Researcher: The surface this nanobody covers is a patch of mostly hydrophobic strands, bordered by loops carrying several charges, on a cupin from Chloroflexota.

The target sequence: MPLDISSVPRPEWTPLAQEGCVNVKGKILLIQDNLTIALLRFEPGGMIPERSADYPTDVVCLEGGGFTGVGNEEGELSPGYKALWPADELHRLWTEDESMVALMIEHYTPGG

The starting nanobody: EVQLVESGGGLVQPGGSLRLSCAASGFTFSSYIMSWVRQAPGKGLEWIGRILRNGNTDYNPSLKSLVTISRDNSKNTLYLQMNSLRAEDTATYYCATSLSVLFDDDYDYWGQGTTVTVSS

Backbone model:
Amino acid sequence: MPLDISSVPRPEWTPLAQEGCVNVKGKILLIQDNLTIALLRFEPGGMIPERSADYPTDVVCLEGGGFTGVGNEEGELSPGYKALWPADELHRLWTEDESMVALMIEHYTPGG
Amino acid sequence: EVQLVESGGGLVQPGGSLRLSCAASGFTFSSYIMSWVRQAPGKGLEWIGRILRNGNTDYNPSLKSLVTISRDNSKNTLYLQMNSLRAEDTATYYCATSLSVLFDDDYDYWGQGTTVTVSS
Repeated sequence: MPLDISSVPRPEWTPLAQEGCVNVKGKILLIQDNLTIALLRFEPGGMIPERSADYPTDVVCLEGGGFTGVGNEEGELSPGYKALWPADELHRLWTEDESMVALMIEHYTPGG
Repeated sequence: EVQLVESGGGLVQPGGSLRLSCAASGFTFSSYIMSWVRQAPGKGLEWIGRILRNGNTDYNPSLKSLVTISRDNSKNTLYLQMNSLRAEDTATYYCATSLSVLFDDDYDYWGQGTTVTVSS
């Protein structure tokens, strides 16, 4: 098979359009039927506000640092650590005094 | 081949109600988030809302009291109920698919649209 080098689906940092998202941009690295892999870049004071999804998501901190929560539990997310957002659970992700780069892996489950 | 076909548009009087349908084929409907988006003449796209695979809905806050989204996976059909229509609701209405809750502005498939005109 020949080497295939191609562009990613969304190579540019683009502000997240979802309601309540502030000071956060994303790139989409890979889209497949069963998953999306993206990078998130938060400025200090960045926020993805509380919401849920009908699929689980892994959020991996690569640089800087921030915070995440699931339901009533919250914790710091620092480089080399990750959090799981379970399907159907309210979750949130934000920064305070630091910026953060995080890898997001959305794992879609075929209809429910 | 993937198809999304909106229907139910037309001329309606102010204060009226209308239900739009989106018939899907060529893909596993129950595996996708389904969204409604509209475009008024000379304006940009405006997100109306979406319905997740599990039936949960999210709405544009400015439209939340006027619209209801539902889906019937057994009929591969998405619905948009609109009430108390005003002239500003005149637009072409589209259904679209996505997979991601966070990146749902990257729709995988789009319909051709159905036009709603609200006029006395």

Modeller: The structures and binding effects we discuss are all predictions, not experimental findings. Numbering is sequential along each chain, rather than by an antibody scheme.

Researcher: Take glycine in place of Ser100, serine in place of Asp106 and threonine in place of Ser30. In CDR3, Ser100 hydrogen-bonds to target Glu106 and Asp106 forms a salt bridge with target Arg10; in CDR1, Ser30 grazes target Gly111.

Modeller: Computed binding goes far down, with no reliable pose. Removing the polar contacts may contribute, but the mutations cannot be separated.

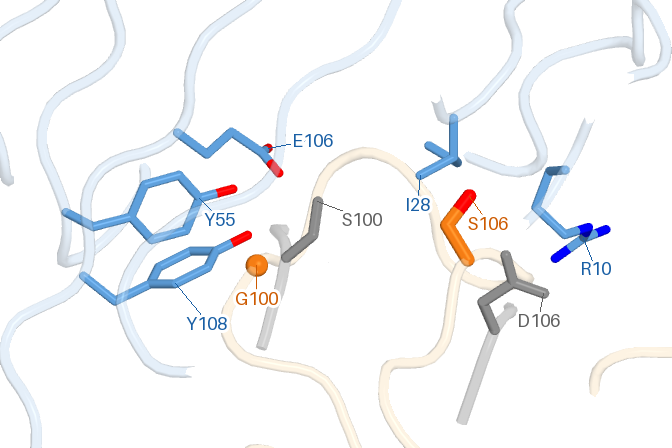
Glycine in place of Ser100 and serine in place of Asp106 (old side chains gray, new orange), with target Arg10 and Glu106 (blue). Here and below, any dashes link polar atoms that lie close in one sampled model; the discussion ignores those that don't recur across predictions.

Researcher: What about proline in place of Val101, glycine in place of Asp105 and histidine in place of Asp106? Val101 touches target Ala53 and Tyr55, its backbone hydrogen-bonding to the latter. Both aspartates pair with target Arg10, and Asp105 touches target Ala17.

Modeller: This is a far poorer predicted binder, without a dependable pose. Proline's missing backbone NH and the lost charges are plausible causes.

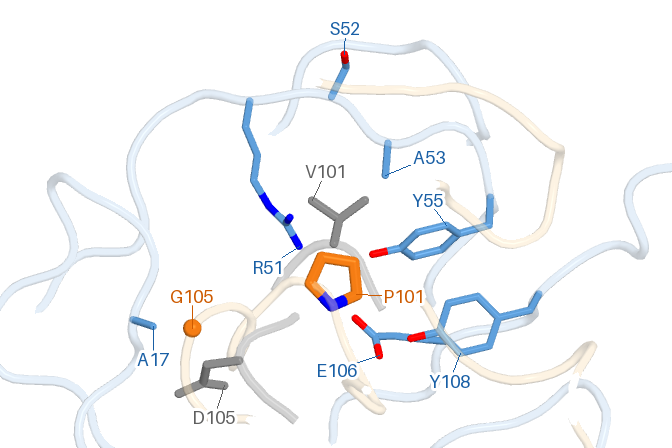
Proline in place of Val101 and glycine in place of Asp105, with target Ala17, Ala53 and Tyr55.

Researcher: And leucine in place of Phe103, which rests against target Leu16, Ile28 and Ala38?

Modeller: It is predicted to be strongly deleterious, and no convincing pose emerges. Leucine is hydrophobic too, so this patch probably needs the ring's particular shape.

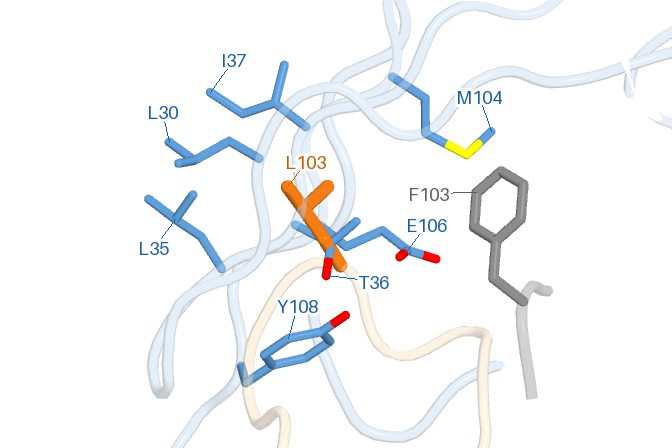
Leucine in place of Phe103, laid onto the earlier pose, with target Leu30, Ile37 and Met104.

Researcher: Histidine in place of Leu99, which leans on target Tyr108?

Modeller: Computed binding hardly moves, so the start remains the running best. Histidine keeps that contact, apparently serving equally well.

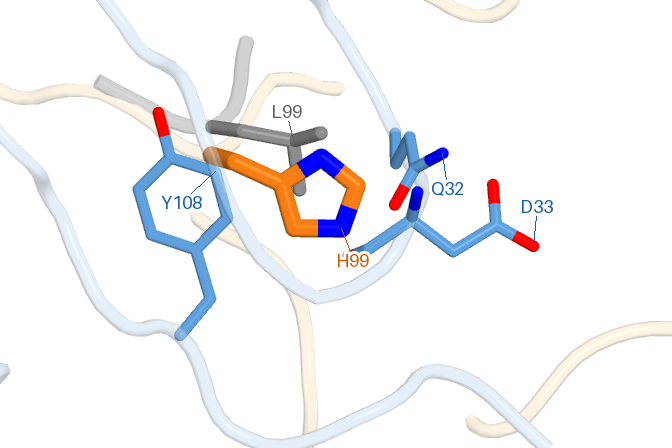
Histidine in place of Leu99, with target Asp33 and Tyr108.

Researcher: Asparagine in place of Ser31, which hydrogen-bonds from CDR1 to the backbone of target Gly111?

Modeller: This is a better predicted binder and becomes the running best. Asparagine keeps the bond and reaches target Pro110, while binder Val101 gains a backbone hydrogen bond to target Gln18. Either addition may help.

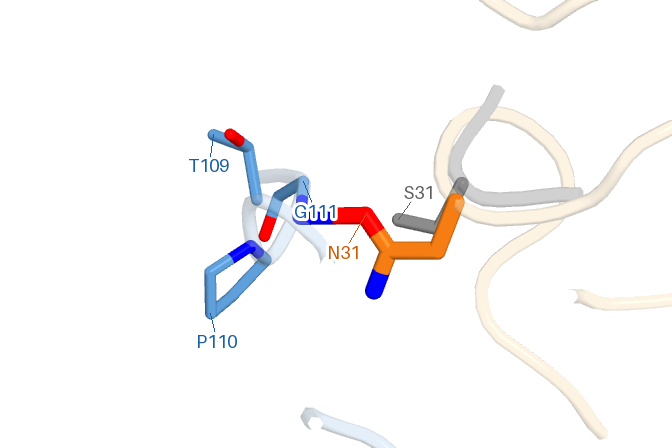
Asparagine in place of Ser31, with target Pro110 and Gly111.

Researcher: Consider tyrosines in place of Asp104 and Asp106, with isoleucine in place of Asp108. Asp104 hydrogen-bonds to target Gln18, Asp106 pairs with target Arg10, and Asp108 has no lasting partner.

Modeller: Computed binding goes up, and all three are carried forward. Binder Tyr104 hydrogen-bonds to target Ala17's backbone, Tyr106 covers target Pro9, Arg10, Ile28 and Ile31, and Ile108 brushes that same Ile31. Added nonpolar burial plausibly outweighs losing the salt bridge and some CDR2 contacts with target Asp54.

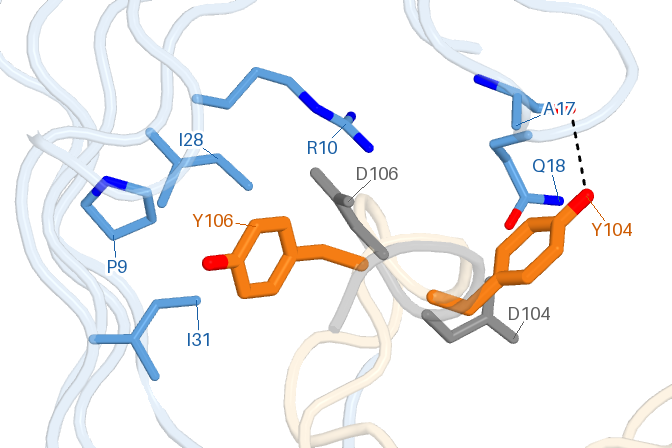
Tyrosines in place of Asp104 and Asp106, with target Pro9, Arg10, Ala17 and Ile28.

Researcher: Aspartate in place of Asn31, glycine in place of Asp105 and histidine in place of Tyr106? Asn31 now skims the target's tail, Asp105 pairs with target Arg10, and Tyr106 covers the patch just described.

Modeller: By the model, this variant is much less likely to bind. Binder Asp31 hydrogen-bonds to target Gly111, but glycine loses the salt bridge and histidine retains only target Ile28 and Ile31. Releasing target Arg10 may be the cost.

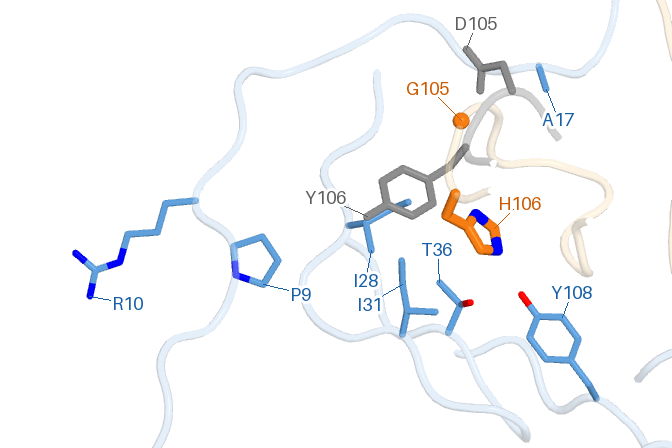
Histidine in place of Tyr106 and glycine in place of Asp105, with target Arg10, Ile28 and Ile31.

Researcher: How about leucine in place of Arg50, tyrosine in place of Ser100 and tryptophan in place of Tyr104? The old residues hydrogen-bond to target Gln18, Glu106 and Ala17, respectively.

Modeller: Computed binding drops steeply. Tryptophan keeps its bond, but the other two disappear, as does binder Val101's backbone bond to target Tyr55. The new tyrosine presses against target Tyr55 and Glu106, perhaps displacing the loop.

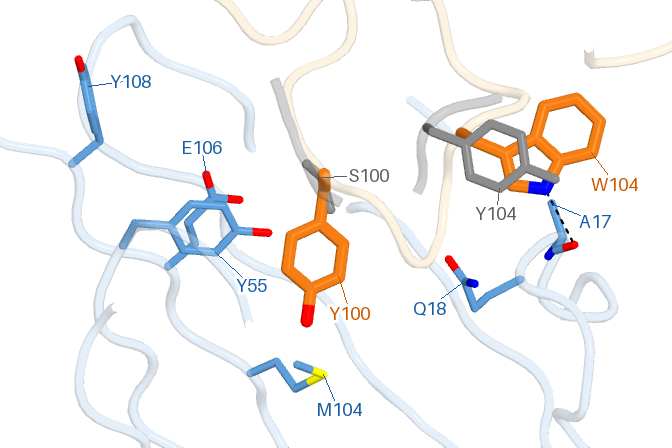
Tyrosine in place of Ser100 and tryptophan in place of Tyr104, with target Ala17, Tyr55 and Glu106.

Researcher: Methionine in place of Arg53, glutamine in place of Val101 and glutamate in place of Leu102? CDR2's Arg53 pairs with target Asp54, Val101 touches target Ala53 and Tyr55, and Leu102 nestles among target Leu16, Gln18, Ile48, Arg51 and Met104.

Modeller: Together they are predicted to be strongly deleterious. Glutamine adds a hydrogen bond to target Ser52, but methionine loses contact. Glutamate pairs with target Arg51 yet sits near target Glu106, so repulsion and lost hydrophobic packing may both contribute.

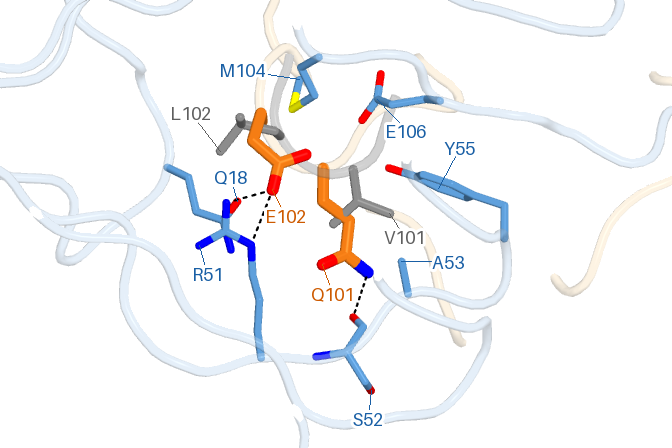
Glutamate in place of Leu102 and glutamine in place of Val101, with target Arg51, Ser52 and Glu106.

Researcher: Tryptophan in place of Asp105, the partner of target Arg10 and Ala17?

Modeller: That gives a poorer predicted binder. The ring settles against target Leu16, which apparently cannot repay the lost salt bridge.

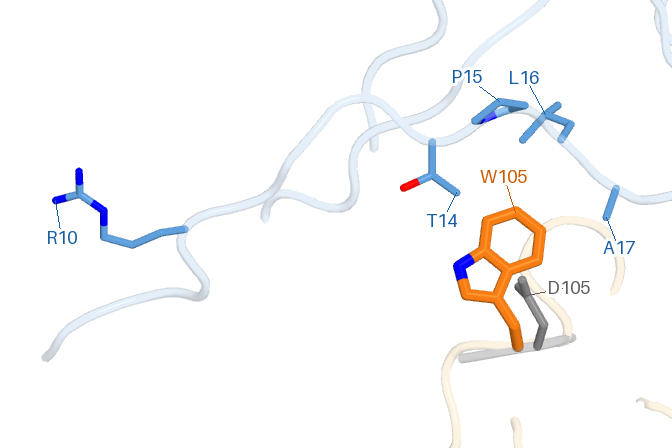
Tryptophan in place of Asp105, with target Arg10, Leu16 and Ala17.

Researcher: Glycine in place of Arg53, with tyrosines in place of Ser100 and Phe103? The originals engage target Asp54, Glu106 and the hydrophobic patch around Ile28, respectively.

Modeller: The model finds binding far less likely and offers no trustworthy pose. Lost polar contacts or a hydroxyl in a nonpolar site could be responsible.

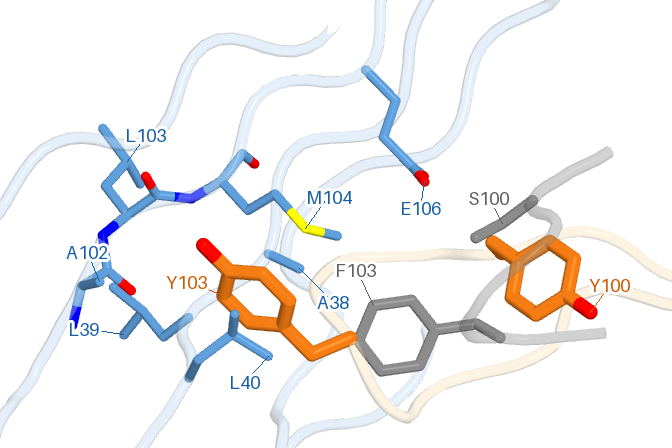
Tyrosines in place of Phe103 and Ser100, laid onto the earlier pose, with target Ala38, Met104 and Glu106.

Researcher: Tryptophan in place of Val101, beside target Ala53 and Tyr55?

Modeller: Computed binding goes down. The backbone bond survives, but the ring lies against target Gln18, Ile48 and Arg51 instead, suggesting it is too large for valine's niche.

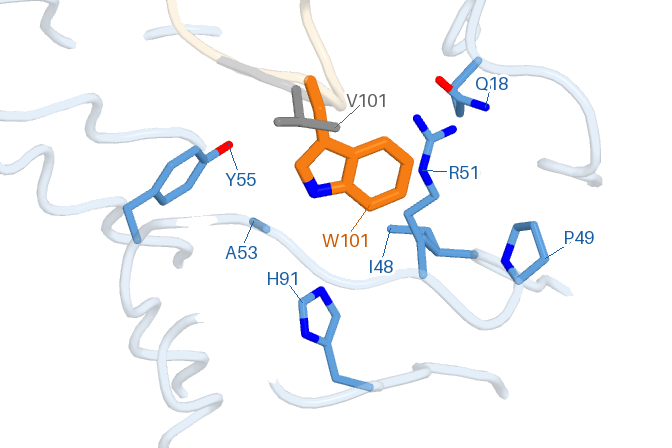
Tryptophan in place of Val101, with target Gln18, Ile48, Arg51 and Tyr55.

Researcher: Glutamine in place of Thr28, which just reaches target Gly112?

Modeller: The mutation is predicted to be neutral and is not kept. Glutamine finds no steady partner, so this edge probably contributes little.

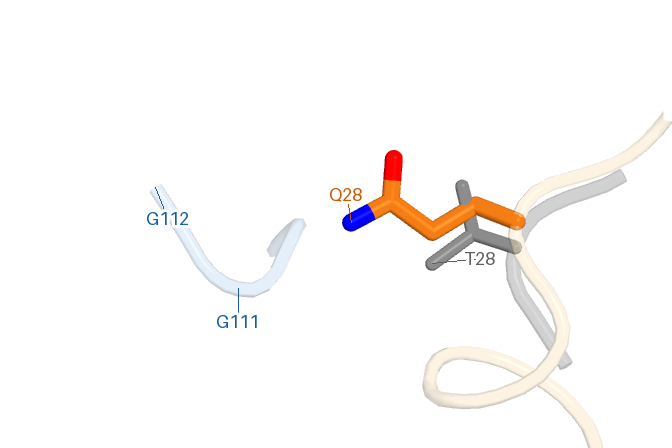
Glutamine in place of Thr28, with target Gly111 and Gly112.

Researcher: Leucine in place of Ile108, in glancing contact with target Ile31?

Modeller: Computed binding is about level, so isoleucine stays. Leucine sits more fully against that residue, seemingly too small a change to matter.

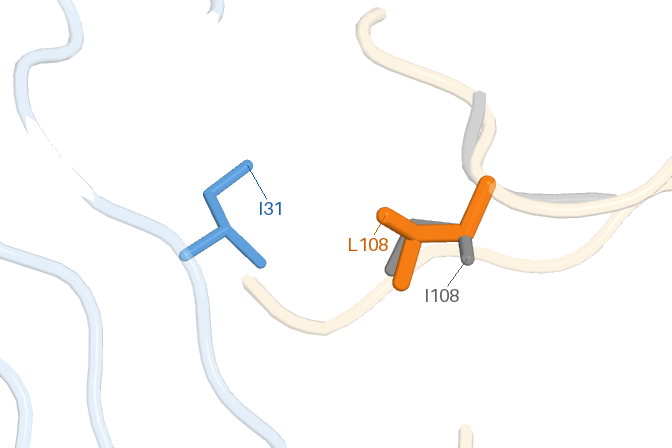
Leucine in place of Ile108, with target Ile31.

Researcher: Leucine in place of Arg53, with tryptophans in place of Phe103 and Tyr106? The arginine pairs with target Asp54, and both old rings touch target Ile28.

Modeller: This variant is a much poorer predicted binder, with no settled pose. The larger rings may crowd each other, and leucine cannot form a salt bridge.

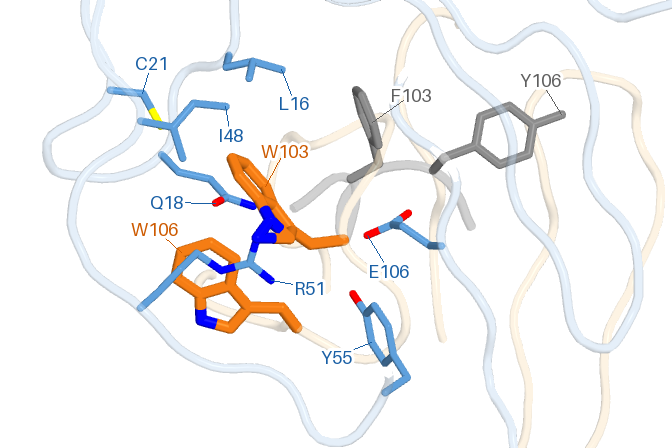
Tryptophans in place of Phe103 and Tyr106, with target Leu16, Gln18 and Ile48.

Researcher: Serine in place of Thr28, tyrosine in place of Val101 and serine in place of Phe103? Thr28 grazes target Gly112, Val101 meets target Ala53 and Tyr55, and Phe103 covers the hydrophobic patch.

Modeller: Computed binding falls sharply, and the pose is uncertain. Serine probably leaves that patch unfilled, while tyrosine may overfill valine's niche.

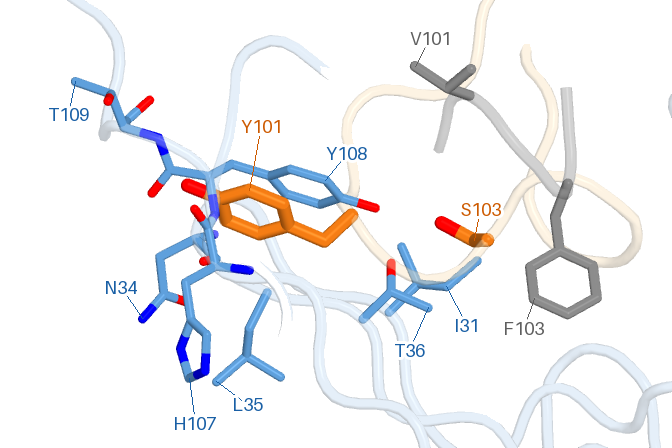
Tyrosine in place of Val101 and serine in place of Phe103, laid onto the earlier pose, with target Ile31, Leu35 and Tyr108.

Researcher: Lysine in place of Asn31, histidine in place of Arg50 and methionine in place of Tyr106? Asn31 skims the target's tail, Arg50 hydrogen-bonds to target Gln18, and Tyr106 covers target Pro9, Arg10, Ile28 and Ile31.

Modeller: The combination is predicted to be beneficial and becomes the running best. Lysine and histidine make no lasting contacts, methionine keeps target Pro9, Ile28 and Ile31, and binder Leu52 and Asn54 regain target Asp54. Better seating of CDR2 may explain it, though no single mutation can take credit.

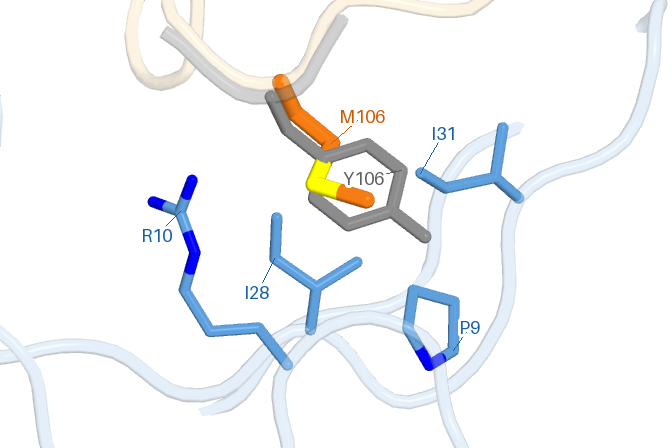
Methionine in place of Tyr106, with target Pro9, Arg10, Ile28 and Ile31.

Researcher: Tyrosine in place of Leu52, aspartate in place of Phe103 and valine in place of Tyr104? Leu52 touches target Asp54, Phe103 covers target Leu16, Ile28 and Ala38, and Tyr104 hydrogen-bonds to target Ala17.

Modeller: Binding becomes far less likely, by the model. The pose shifts: tyrosine adds target Ala53, valine loses the hydrogen bond, and aspartate pairs with target Arg10. That salt bridge probably cannot replace the ring's packing.

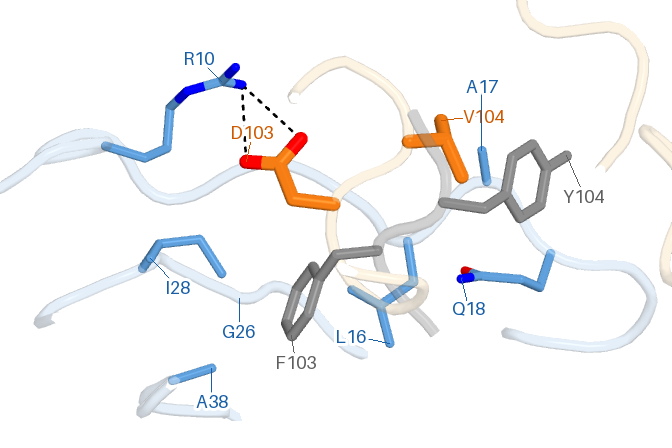
Aspartate in place of Phe103 and valine in place of Tyr104, with target Arg10, Ala17 and Ile28.

Researcher: Which design is best overall?

Modeller: The variant carrying Lys31, His50, Tyr104, Met106 and Ile108, a far better predicted binder than the start: EVQLVESGGGLVQPGGSLRLSCAASGFTFSKYIMSWVRQAPGKGLEWIGHILRNGNTDYNPSLKSLVTISRDNSKNTLYLQMNSLRAEDTATYYCATSLSVLFYDMYIYWGQGTTVTVSS

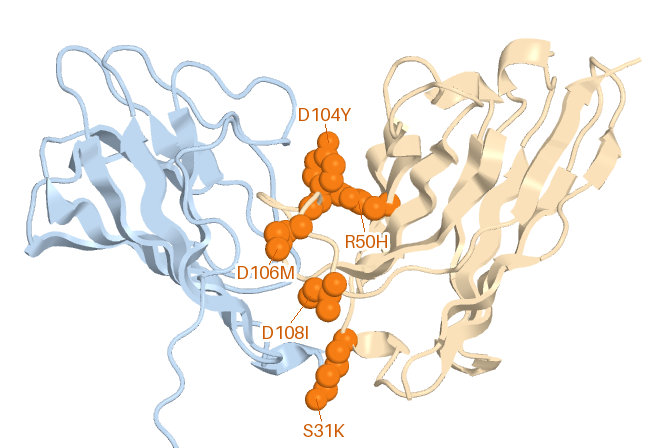
The final complex, with the target pale blue, the binder pale orange and side chains that differ from the start as orange spheres.

Researcher: What does this target want from a binder?

Modeller: The predictions favor a hydrophobic CDR3 core: compact Val101 against target Tyr55, Leu102 against target Ile48 and Met104, and Phe103 over target Leu16, Ile28 and Ala38. Every variant replacing that phenylalanine fares far worse, although only leucine appears alone.

Around the core, they favor keeping small, polar Ser100 for target Glu106, Asp105 for target Arg10 and CDR2's Arg53 for target Asp54. Tyrosine at binder position 104 and methionine or tyrosine at 106 also suit the surface. Of these, only Asp105 is supported by an isolated mutation. Binder positions 28, 99 and 108 tolerate some change. The predictions argue against bulk at 100 or 101, acidic side chains at 102 or 103, and removing the charge at 105.